The target, peptidyl-tRNA hydrolase: MALKLYIAVLDEMPDFMVPTLVAHAVLAAHLQFVQDADAESYKNWLEHSFRKVVVKVNQKEFDKIAQLKCYLGHESTVLDAKKSCAVVFPISQDTIPNVLKFAKMWKPMLN

The starting design, a 67-residue minibinder: QSEYDKFVEDANDMLDKLFEKYEGIFGISKEKAEKFVEEELKKSPKKFSKEQKKVIIIAAMIVFSDQ

Predicted structure:
């Protein structure tokens, strides 16, 4: 039963901004998650799983994901600084909601 | 809170430099990402606390590694 860190980005976010948006959101999420009431689960993911999935979602999907236990990030220079990235607290595949399970994977540019 | 804000801002600035300078490093192993970031931290003229370095390395490993 592997934990995965899901990182959801609004599909309206220009692709070139995604790595920076995700990096800032992941850093802030880490600082929050290590102090969470369930920090033991986060640290277990960090030490033993380390698996992550980056997904692109539309606004309707993003709004559903934002209701999960997550950190919400934004990029101040685009989309009028609205929340555009959700770093979801590590989640088991047995309990993963459909909005994450069927979300389209984002592939970063290589090289 | 101003100390926290500066901690985060400085760490994010370092992450921005890593991405801007080394755009083609995504999709590498966790171990290669760690080594890359450690080497870049050594090159940085800005001094980071031990805790900042730890957080920068972890965030970069999550972002740059293949999953």
């Amino acid at each position: 039963m592997a934990l995965k860190l899901y990182i959801a980005v609004l599909d309206e976010m220009p692709d070139f901004m995604v790595p920076t948006l995700v990096a800032h959101a992941v850093l802030a999420a880490h600082l929050q998650f290590v102090q969470d009431a369930d920090a033991e689960s986060y640290k277990n993911w960090l030490e033993h799983s380390f698996r992550k999935v980056v997904v692109k979602v539309n606004q309707k999907e993003f709004d559903k994901i934002a209701q999960l236990k997550c950190y919400l990030g934004h990029e101040s220079t685009v989309l009028d600084a609205k929340k555009s990235c959700a770093v979801v607290f590590p989640i088991s595949q047995d309990t993963i909601p459909n909005v994450l399970k069927f979300a389209k994977m984002w592939k970063p540019m290589l090289n | 809170q101003s100390e926290y804000d500066k901690f985060v801002e400085d760490a994010n600035d370092m992450l921005d430099k890593l991405f801007e300078k080394y755009e083609g490093i995504f999709g590498i192993s966790k171990e290669k990402a760690e080594k890359f970031v450690e080497e870049e931290l050594k090159k940085s003229p800005k001094k980071f606390s031990k805790e900042q370095k730890k957080v920068i390395i972890i965030a970069a490993m999550i972002v740059f590694s293949d999953q």

The site centered on a largely hydrophobic helical stretch of the target, from Pro19 to Leu31, with two polar histidines, His24 and His30. Nearby lay the target's Leu46, Phe50, a strand carrying Lys52, and a tail containing Pro108. The binder met this surface mainly with helices 1 and 3, helped by helix 2 and its loops. All structures here were computer models of target and binder together, so every outcome was a prediction rather than a measurement. Each candidate was built from the best design so far, the template, and compared with it.

The first candidate changed alanine 11 to arginine and asparagine 12 to leucine in helix 1, and lysine 30 to arginine in helix 2. Predicted affinity decreased sharply. The original residues had touched the target's Leu27, His24 and Phe50, respectively, but the new binder could not be placed reliably. A long, charged arginine may have been a poor neighbor for target Leu27.

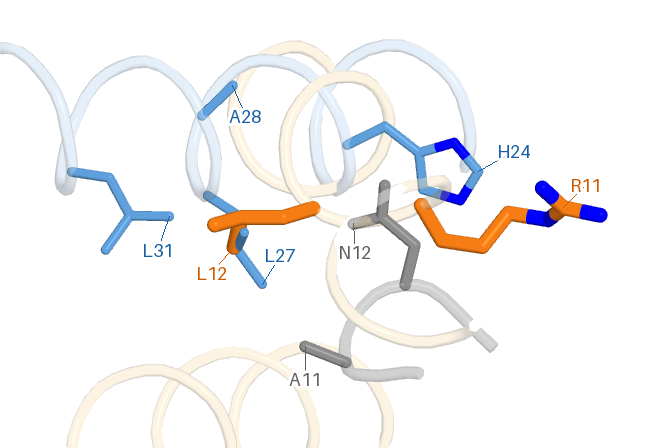
Alanine 11 to arginine and asparagine 12 to leucine, overlaid on the template's pose, with old side chains gray, new ones orange, and target His24, Leu27 and Leu31 blue. Only one of the repeated predictions is pictured each time, with dashes for its possible hydrogen bonds; the text goes by what most predictions agree on, which may be fewer bonds.

Two swaps in helix 3, methionine 61 to alanine and isoleucine 62 to valine, made the modelled interaction stronger, and this candidate became the template. Both smaller residues still reached target Phe50, although position 62 gave up target Trp45 and a backbone hydrogen bond to target Lys52. Binder Lys30 gained a hydrogen bond to the backbone of target Leu46. Less bulk may have let the binder settle more comfortably around the phenylalanine ring.

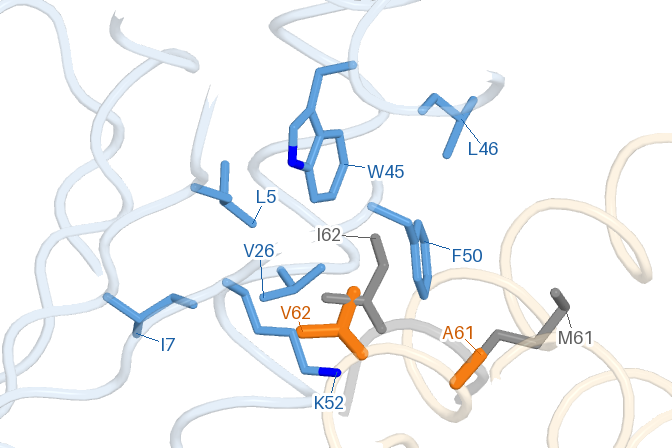
Methionine 61 to alanine and isoleucine 62 to valine, beside target Val26, Trp45, Phe50 and Lys52.

Next came tyrosine 4 to tryptophan, aspartate 16 to serine, isoleucine 56 to valine and glutamine 67 to arginine. The set was predicted to be very harmful. The binder sat differently, with Trp4 against target His24, whereas Tyr4 had met Leu31. Also in helix 1, Asp16's hydrogen bond to target His24 gave way to one between Ser16 and the backbone of target Leu110. At the binder's tip, Arg67 lacked glutamine's bond to the backbone of target Trp106.

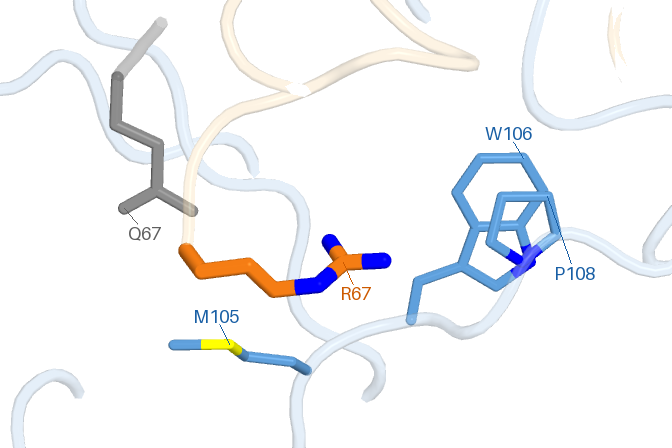
Glutamine 67 to arginine near target Met105, Trp106 and Pro108, with the old binder overlaid on the new pose.

Pairing alanine 11 to arginine with serine 65 to glycine made the modelled interaction much weaker. No dependable arrangement emerged. In the binder's tail, Ser65 had formed hydrogen bonds with target Lys52, and glycine offered no hydroxyl and more flexibility. Arginine beside target Leu27 was again a suspect, though not an isolated one.

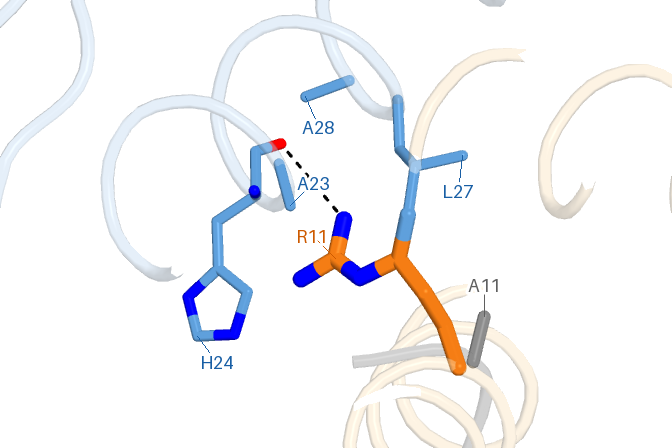
Alanine 11 to arginine, with target Ala23, His24 and Leu27.

Another candidate combined leucine 15 to isoleucine, phenylalanine 26 to methionine, serine 65 to tyrosine and aspartate 66 to threonine. Predicted affinity fell steeply. In helix 1, Ile15 kept target Ala23 but lost Leu27, while Met26 preserved its loop's contacts. In the tail, Tyr65 reached target Phe50 and kept its backbone bond to Lys52, but the other hydrogen bonds from binder positions 65 to 67 disappeared. The added hydrophobic contact may have been poor compensation.

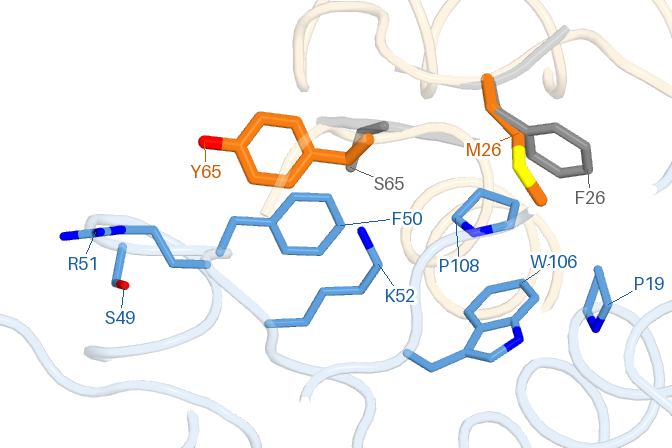
Phenylalanine 26 to methionine and serine 65 to tyrosine, among target Pro19, Phe50, Lys52 and Pro108.

Swapping valine 8 to methionine and alanine 61 to serine was predicted to be harmless but no real gain, so the template stayed. The longer Met8 in helix 1 touched target Ala28 as well as Leu27. Ser61, close to alanine in size, still rested against target Phe50.

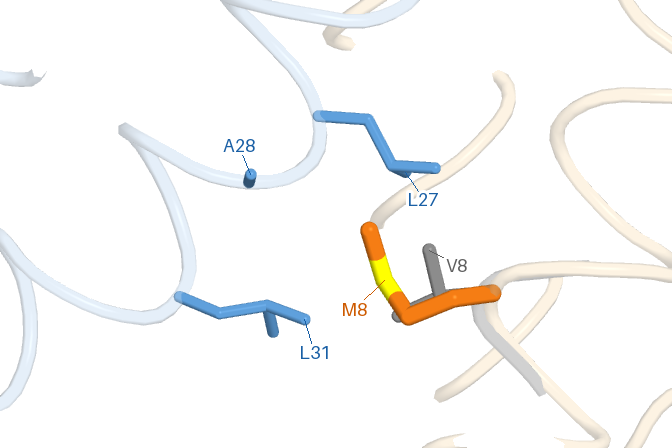
Valine 8 to methionine, facing target Leu27, Ala28 and Leu31.

With isoleucine 58 to leucine and alanine 61 to asparagine, both in helix 3, the modelled interaction got far weaker. Leu58 added target His30 and Phe50 to its contact with Leu46. However, binder Lys30 lost its hydrogen bond to target Leu46, and binder Leu15 left target Leu27. A differently branched side chain and a larger, polar one may have pushed their neighbors out of place.

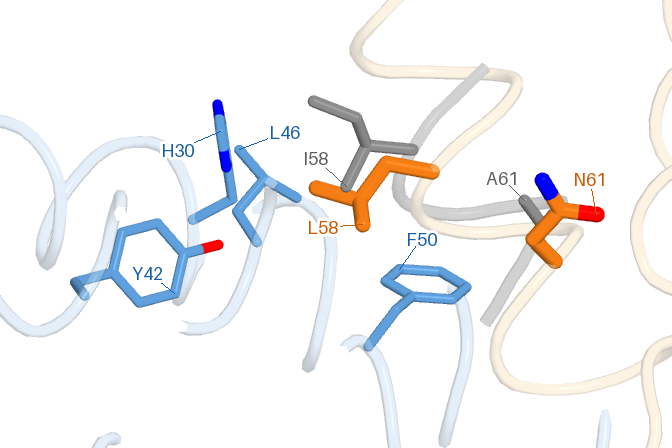
Isoleucine 58 to leucine and alanine 61 to asparagine, near target His30, Leu46 and Phe50.

The next set was asparagine 12 to aspartate, aspartate 16 to serine, phenylalanine 26 to methionine and alanine 61 to tryptophan. It was predicted to be highly harmful, and the complex was too uncertain to read contacts from. Binder Asn12 and Asp16 had both engaged target His24. Altering them together could have been costly, as could putting a bulky tryptophan against target Phe50.

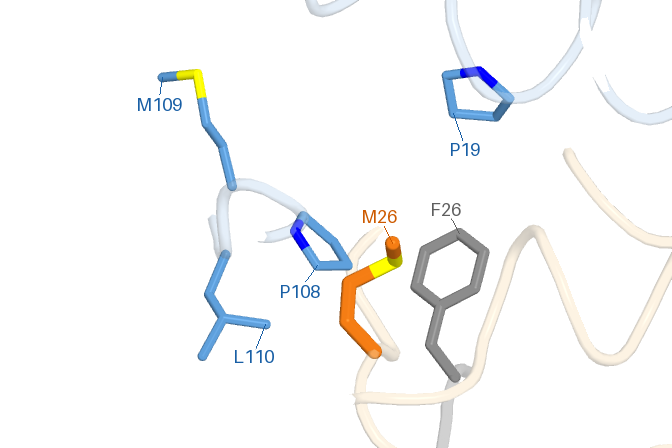
Phenylalanine 26 to methionine, beside target Pro19, Pro108 and Met109.

Changing alanine 61 to methionine, valine 62 to isoleucine and aspartate 66 to asparagine greatly decreased predicted affinity. The first two swaps restored the starting residues, and Ile62 recovered target Trp45 and its backbone bond to Lys52. Yet binder Lys30 lost its bond to target Leu46, helix 1 lost contacts with target Ala23 and Leu27, and Asn66 only grazed target Lys52. This fitted the idea that bulk near target Phe50 cost contacts elsewhere.

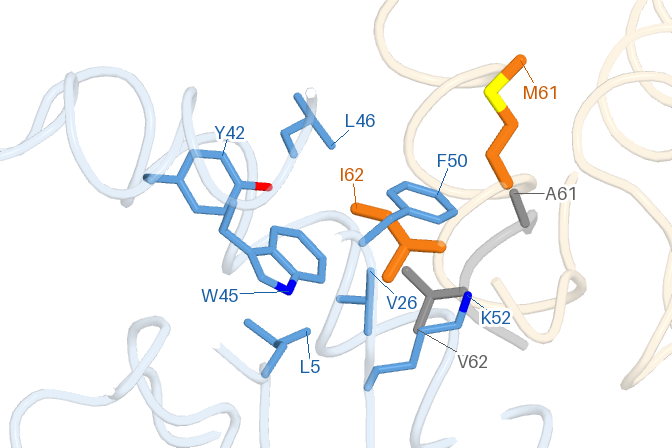
Alanine 61 to methionine and valine 62 to isoleucine, with target Val26, Trp45, Phe50 and Lys52.

A candidate carrying phenylalanine 19 to leucine, lysine 54 to glutamate and isoleucine 58 to valine increased predicted affinity and became the template. In helix 1, Leu19 kept target Pro19 and traded Ala23 for Thr20. In helix 3, Val58 reached target His30 as well as Leu46, and neighboring Ala59 gained target Val26, suggesting a closer fit with smaller side chains. Neither residue at position 54 held a lasting contact, so its contribution was unclear.

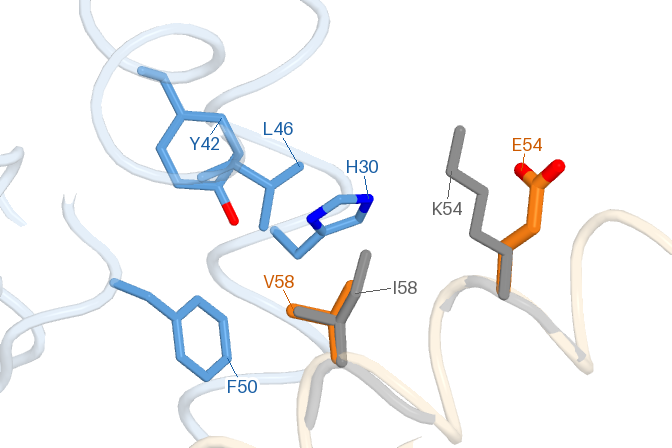
Isoleucine 58 to valine and lysine 54 to glutamate, near target His30, Tyr42 and Leu46.

Lysine 17 to phenylalanine, lysine 50 to glutamate, valine 62 to threonine and aspartate 66 to asparagine together left predicted affinity about the same, and were not kept. Binder positions 17 and 50 had no consistent partner before or after. Thr62, shaped like valine but more polar, retained target Val26 and Lys52 while losing Phe50, and position 66 lost its backbone bond to target Lys52. A new hydrogen bond from binder Glu54 to target His30 may have offset these losses.

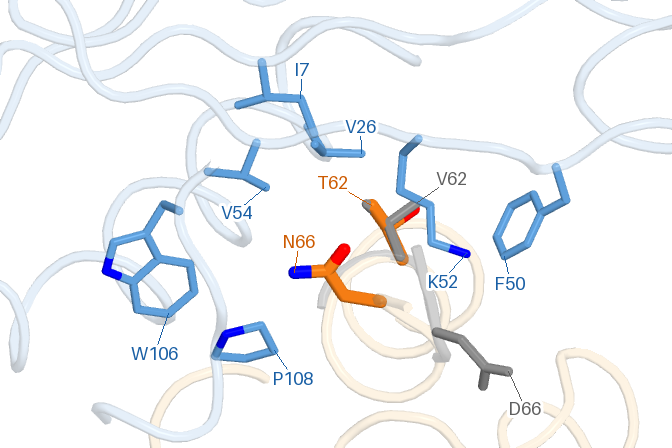
Valine 62 to threonine and aspartate 66 to asparagine, among target Val26, Phe50, Lys52 and Trp106.

The combination of lysine 30 to glutamate, valine 55 to serine and aspartate 66 to asparagine made the modelled interaction weaker. Glu30 still lay against target Phe50, but lost the bond to the Leu46 backbone, as expected for a carboxylate with no hydrogen to donate. In helix 3, Ser55 kept valine's neighbors, target Leu27, His30 and Leu31, though a hydroxyl probably suited the leucines less well. Asn66 again lacked the backbone bond to target Lys52.

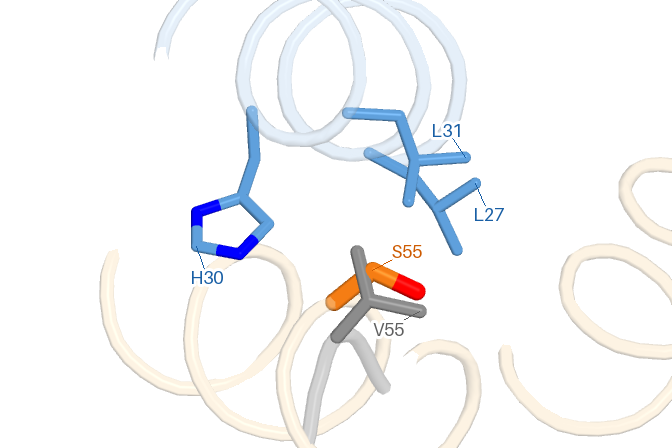
Valine 55 to serine, facing target Leu27, His30 and Leu31.

A related candidate changed phenylalanine 26 to tyrosine, lysine 30 to arginine, valine 55 to alanine and aspartate 66 to asparagine. These swaps were predicted to be helpful, and all entered the template. Arg30 preserved both the bond to target Leu46 and the contact with Phe50, while Ala55 kept valine's partners. Tyr26 held target Pro108 but lost Pro19, and binder Ala11 took over from Val8 against target Leu27. Since the previous candidate shared Asn66, the difference between them lay among the other swaps, plausibly in having a donor at 30 and a nonpolar residue at 55.

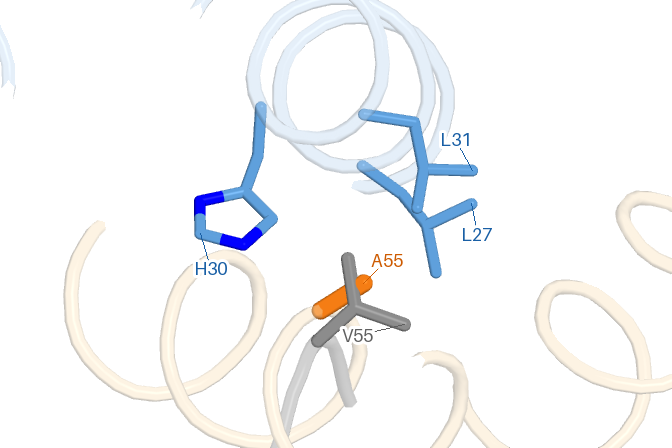
Valine 55 to alanine, facing target Leu27, His30 and Leu31.

Back in helix 1, alanine 11 to isoleucine and asparagine 12 to lysine decreased predicted affinity. The new residues still met target Leu27 and His24, respectively, and binder Ser65 gained a hydrogen bond to target Lys52. But binder Ala55 lost target His30, hinting that extra bulk under helix 1 had shifted helix 3.

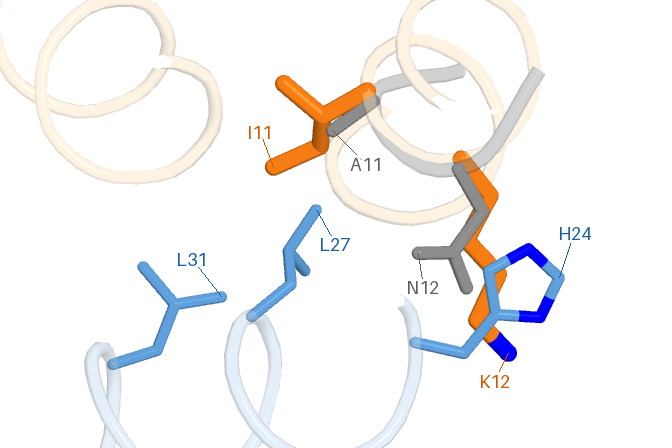
Alanine 11 to isoleucine and asparagine 12 to lysine, beside target His24, Leu27 and Leu31.

Aspartate 16 to histidine came paired with alanine 59 to tyrosine. The modelled interaction got much weaker, and the binder found no convincing position. Ala59 in helix 3 had nestled among target Ala23, Val26 and Leu27, where a tyrosine ring probably had no room. Replacing Asp16 also removed a hydrogen-bond partner of target His24.

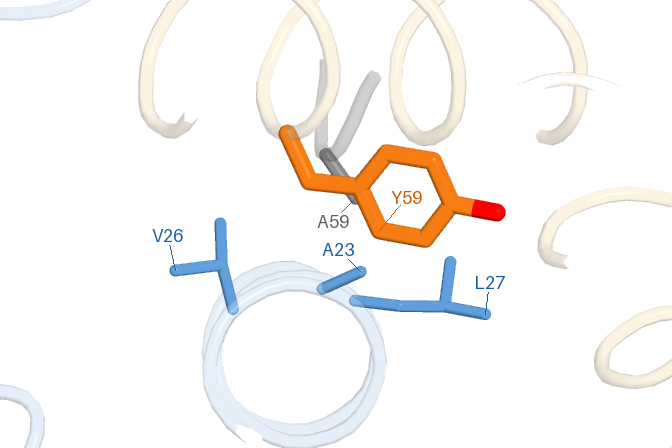
Alanine 59 to tyrosine, with target Ala23, Val26 and Leu27.

Another candidate brought together asparagine 12 to arginine, tyrosine 26 to histidine, arginine 30 to serine and valine 63 to alanine. Predicted affinity dropped sharply. Arg12 gained a hydrogen bond to target His24 and a salt bridge to Glu75, but His26 left target Pro108 and the short Ser30 lost the bond to target Leu46. In helix 3, Val63 had sat against target Val22 and Ala23, whereas alanine only brushed the surface. The new polar contacts apparently could not cover those losses.

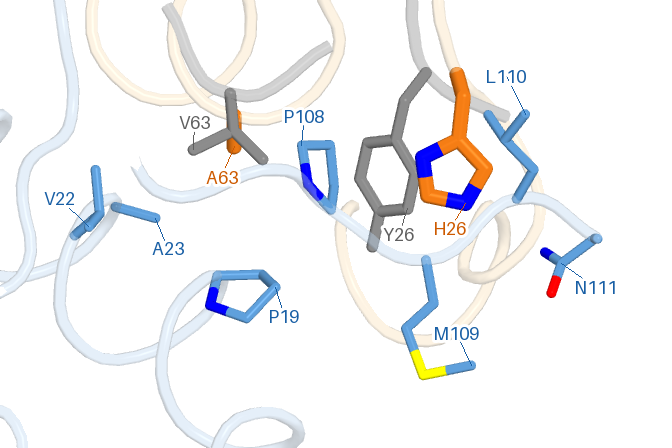
Tyrosine 26 to histidine and valine 63 to alanine, near target Pro19, Val22, Ala23 and Pro108.

Swapping valine 8 to alanine and glutamate 54 to lysine was predicted to be harmful. Ala8 lost valine's faint contacts with target Leu27 and Leu31. Glu54 had rested against target His30, which Lys54 only skimmed. An acidic side chain may have suited that histidine better, though either swap could have been responsible.

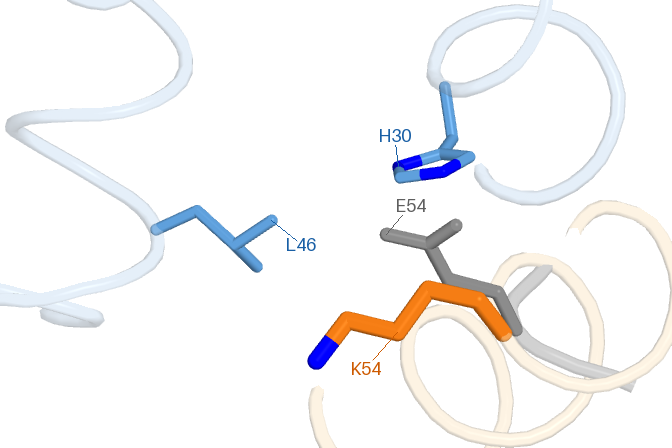
Glutamate 54 to lysine, beside target His30 and Leu46.

With alanine 11 to histidine, tyrosine 26 to glutamate, alanine 61 to phenylalanine and glutamine 67 to tyrosine, the modelled interaction became far weaker. The binder's placement was too doubtful to assign new contacts. Rings had replaced the methyl groups facing target Leu27 and Phe50, and a charge had replaced the aromatic ring on target Pro108, so crowding and lost hydrophobic contact were both plausible causes.

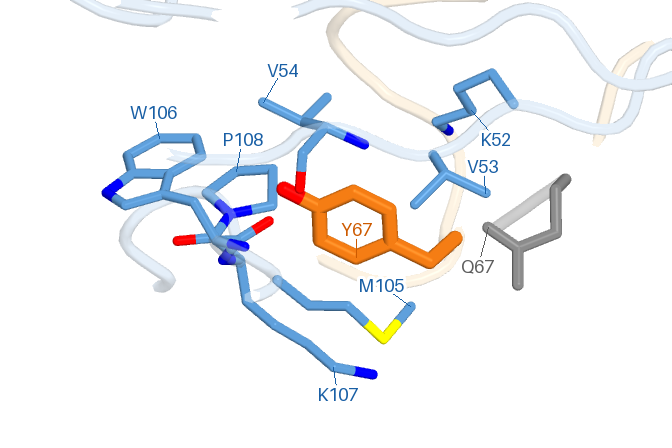
Glutamine 67 to tyrosine, overlaid on the template's pose near target Lys52, Met105, Trp106 and Pro108.

The best design overall was the template that emerged from the thirteenth candidate: QSEYDKFVEDANDMLDKLLEKYEGIYGISREKAEKFVEEELKKSPKKFSKEQKEAIIVAAAVVFSNQ

It differed from the start by Leu19, Tyr26, Arg30, Glu54, Ala55, Val58, Ala61, Val62 and Asn66. Its predicted affinity was far higher, and its interface was modelled with confidence.

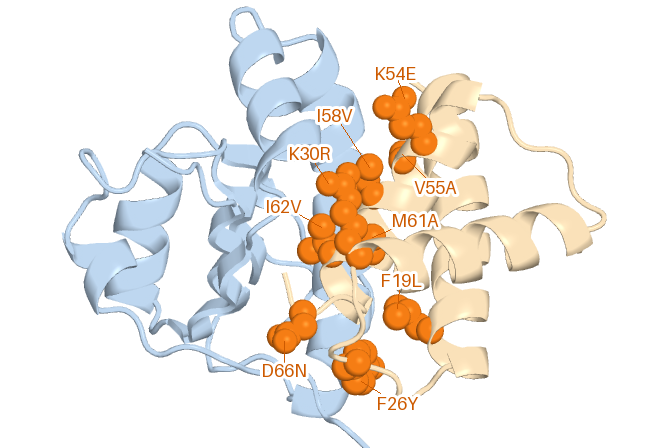
The final complex, with the target pale blue, the binder pale orange, and side chains changed from the start as orange spheres.

Because swaps always came in groups, the preferences of single positions remained inferences. Above all, the predictions favored a compact, nonpolar face on binder helix 3: alanines at 55 and 59 against target Leu27 and its neighbors, valine at 58 against target Leu46, and alanine at 61 with valine at 62 against target Phe50. Valine at 63 reached target Val22 and Ala23, where alanine seemed too short. On helix 1, they favored alanine at 11 and leucines at 15 and 19 along the target's hydrophobic helix.

Around that core, the favored binder had Asn12 and Asp16 at target His24, Glu54 at target His30, and an aromatic residue at 26 on target Pro108. It also had a long hydrogen-bond donor, lysine or arginine, at 30 for the backbone of target Leu46, and Ser65 making a backbone bond to target Lys52. The predictions went against candidates that enlarged binder positions 11 or 59, put anything bigger than serine at 61, replaced Asp16, or gave up the long donor at 30.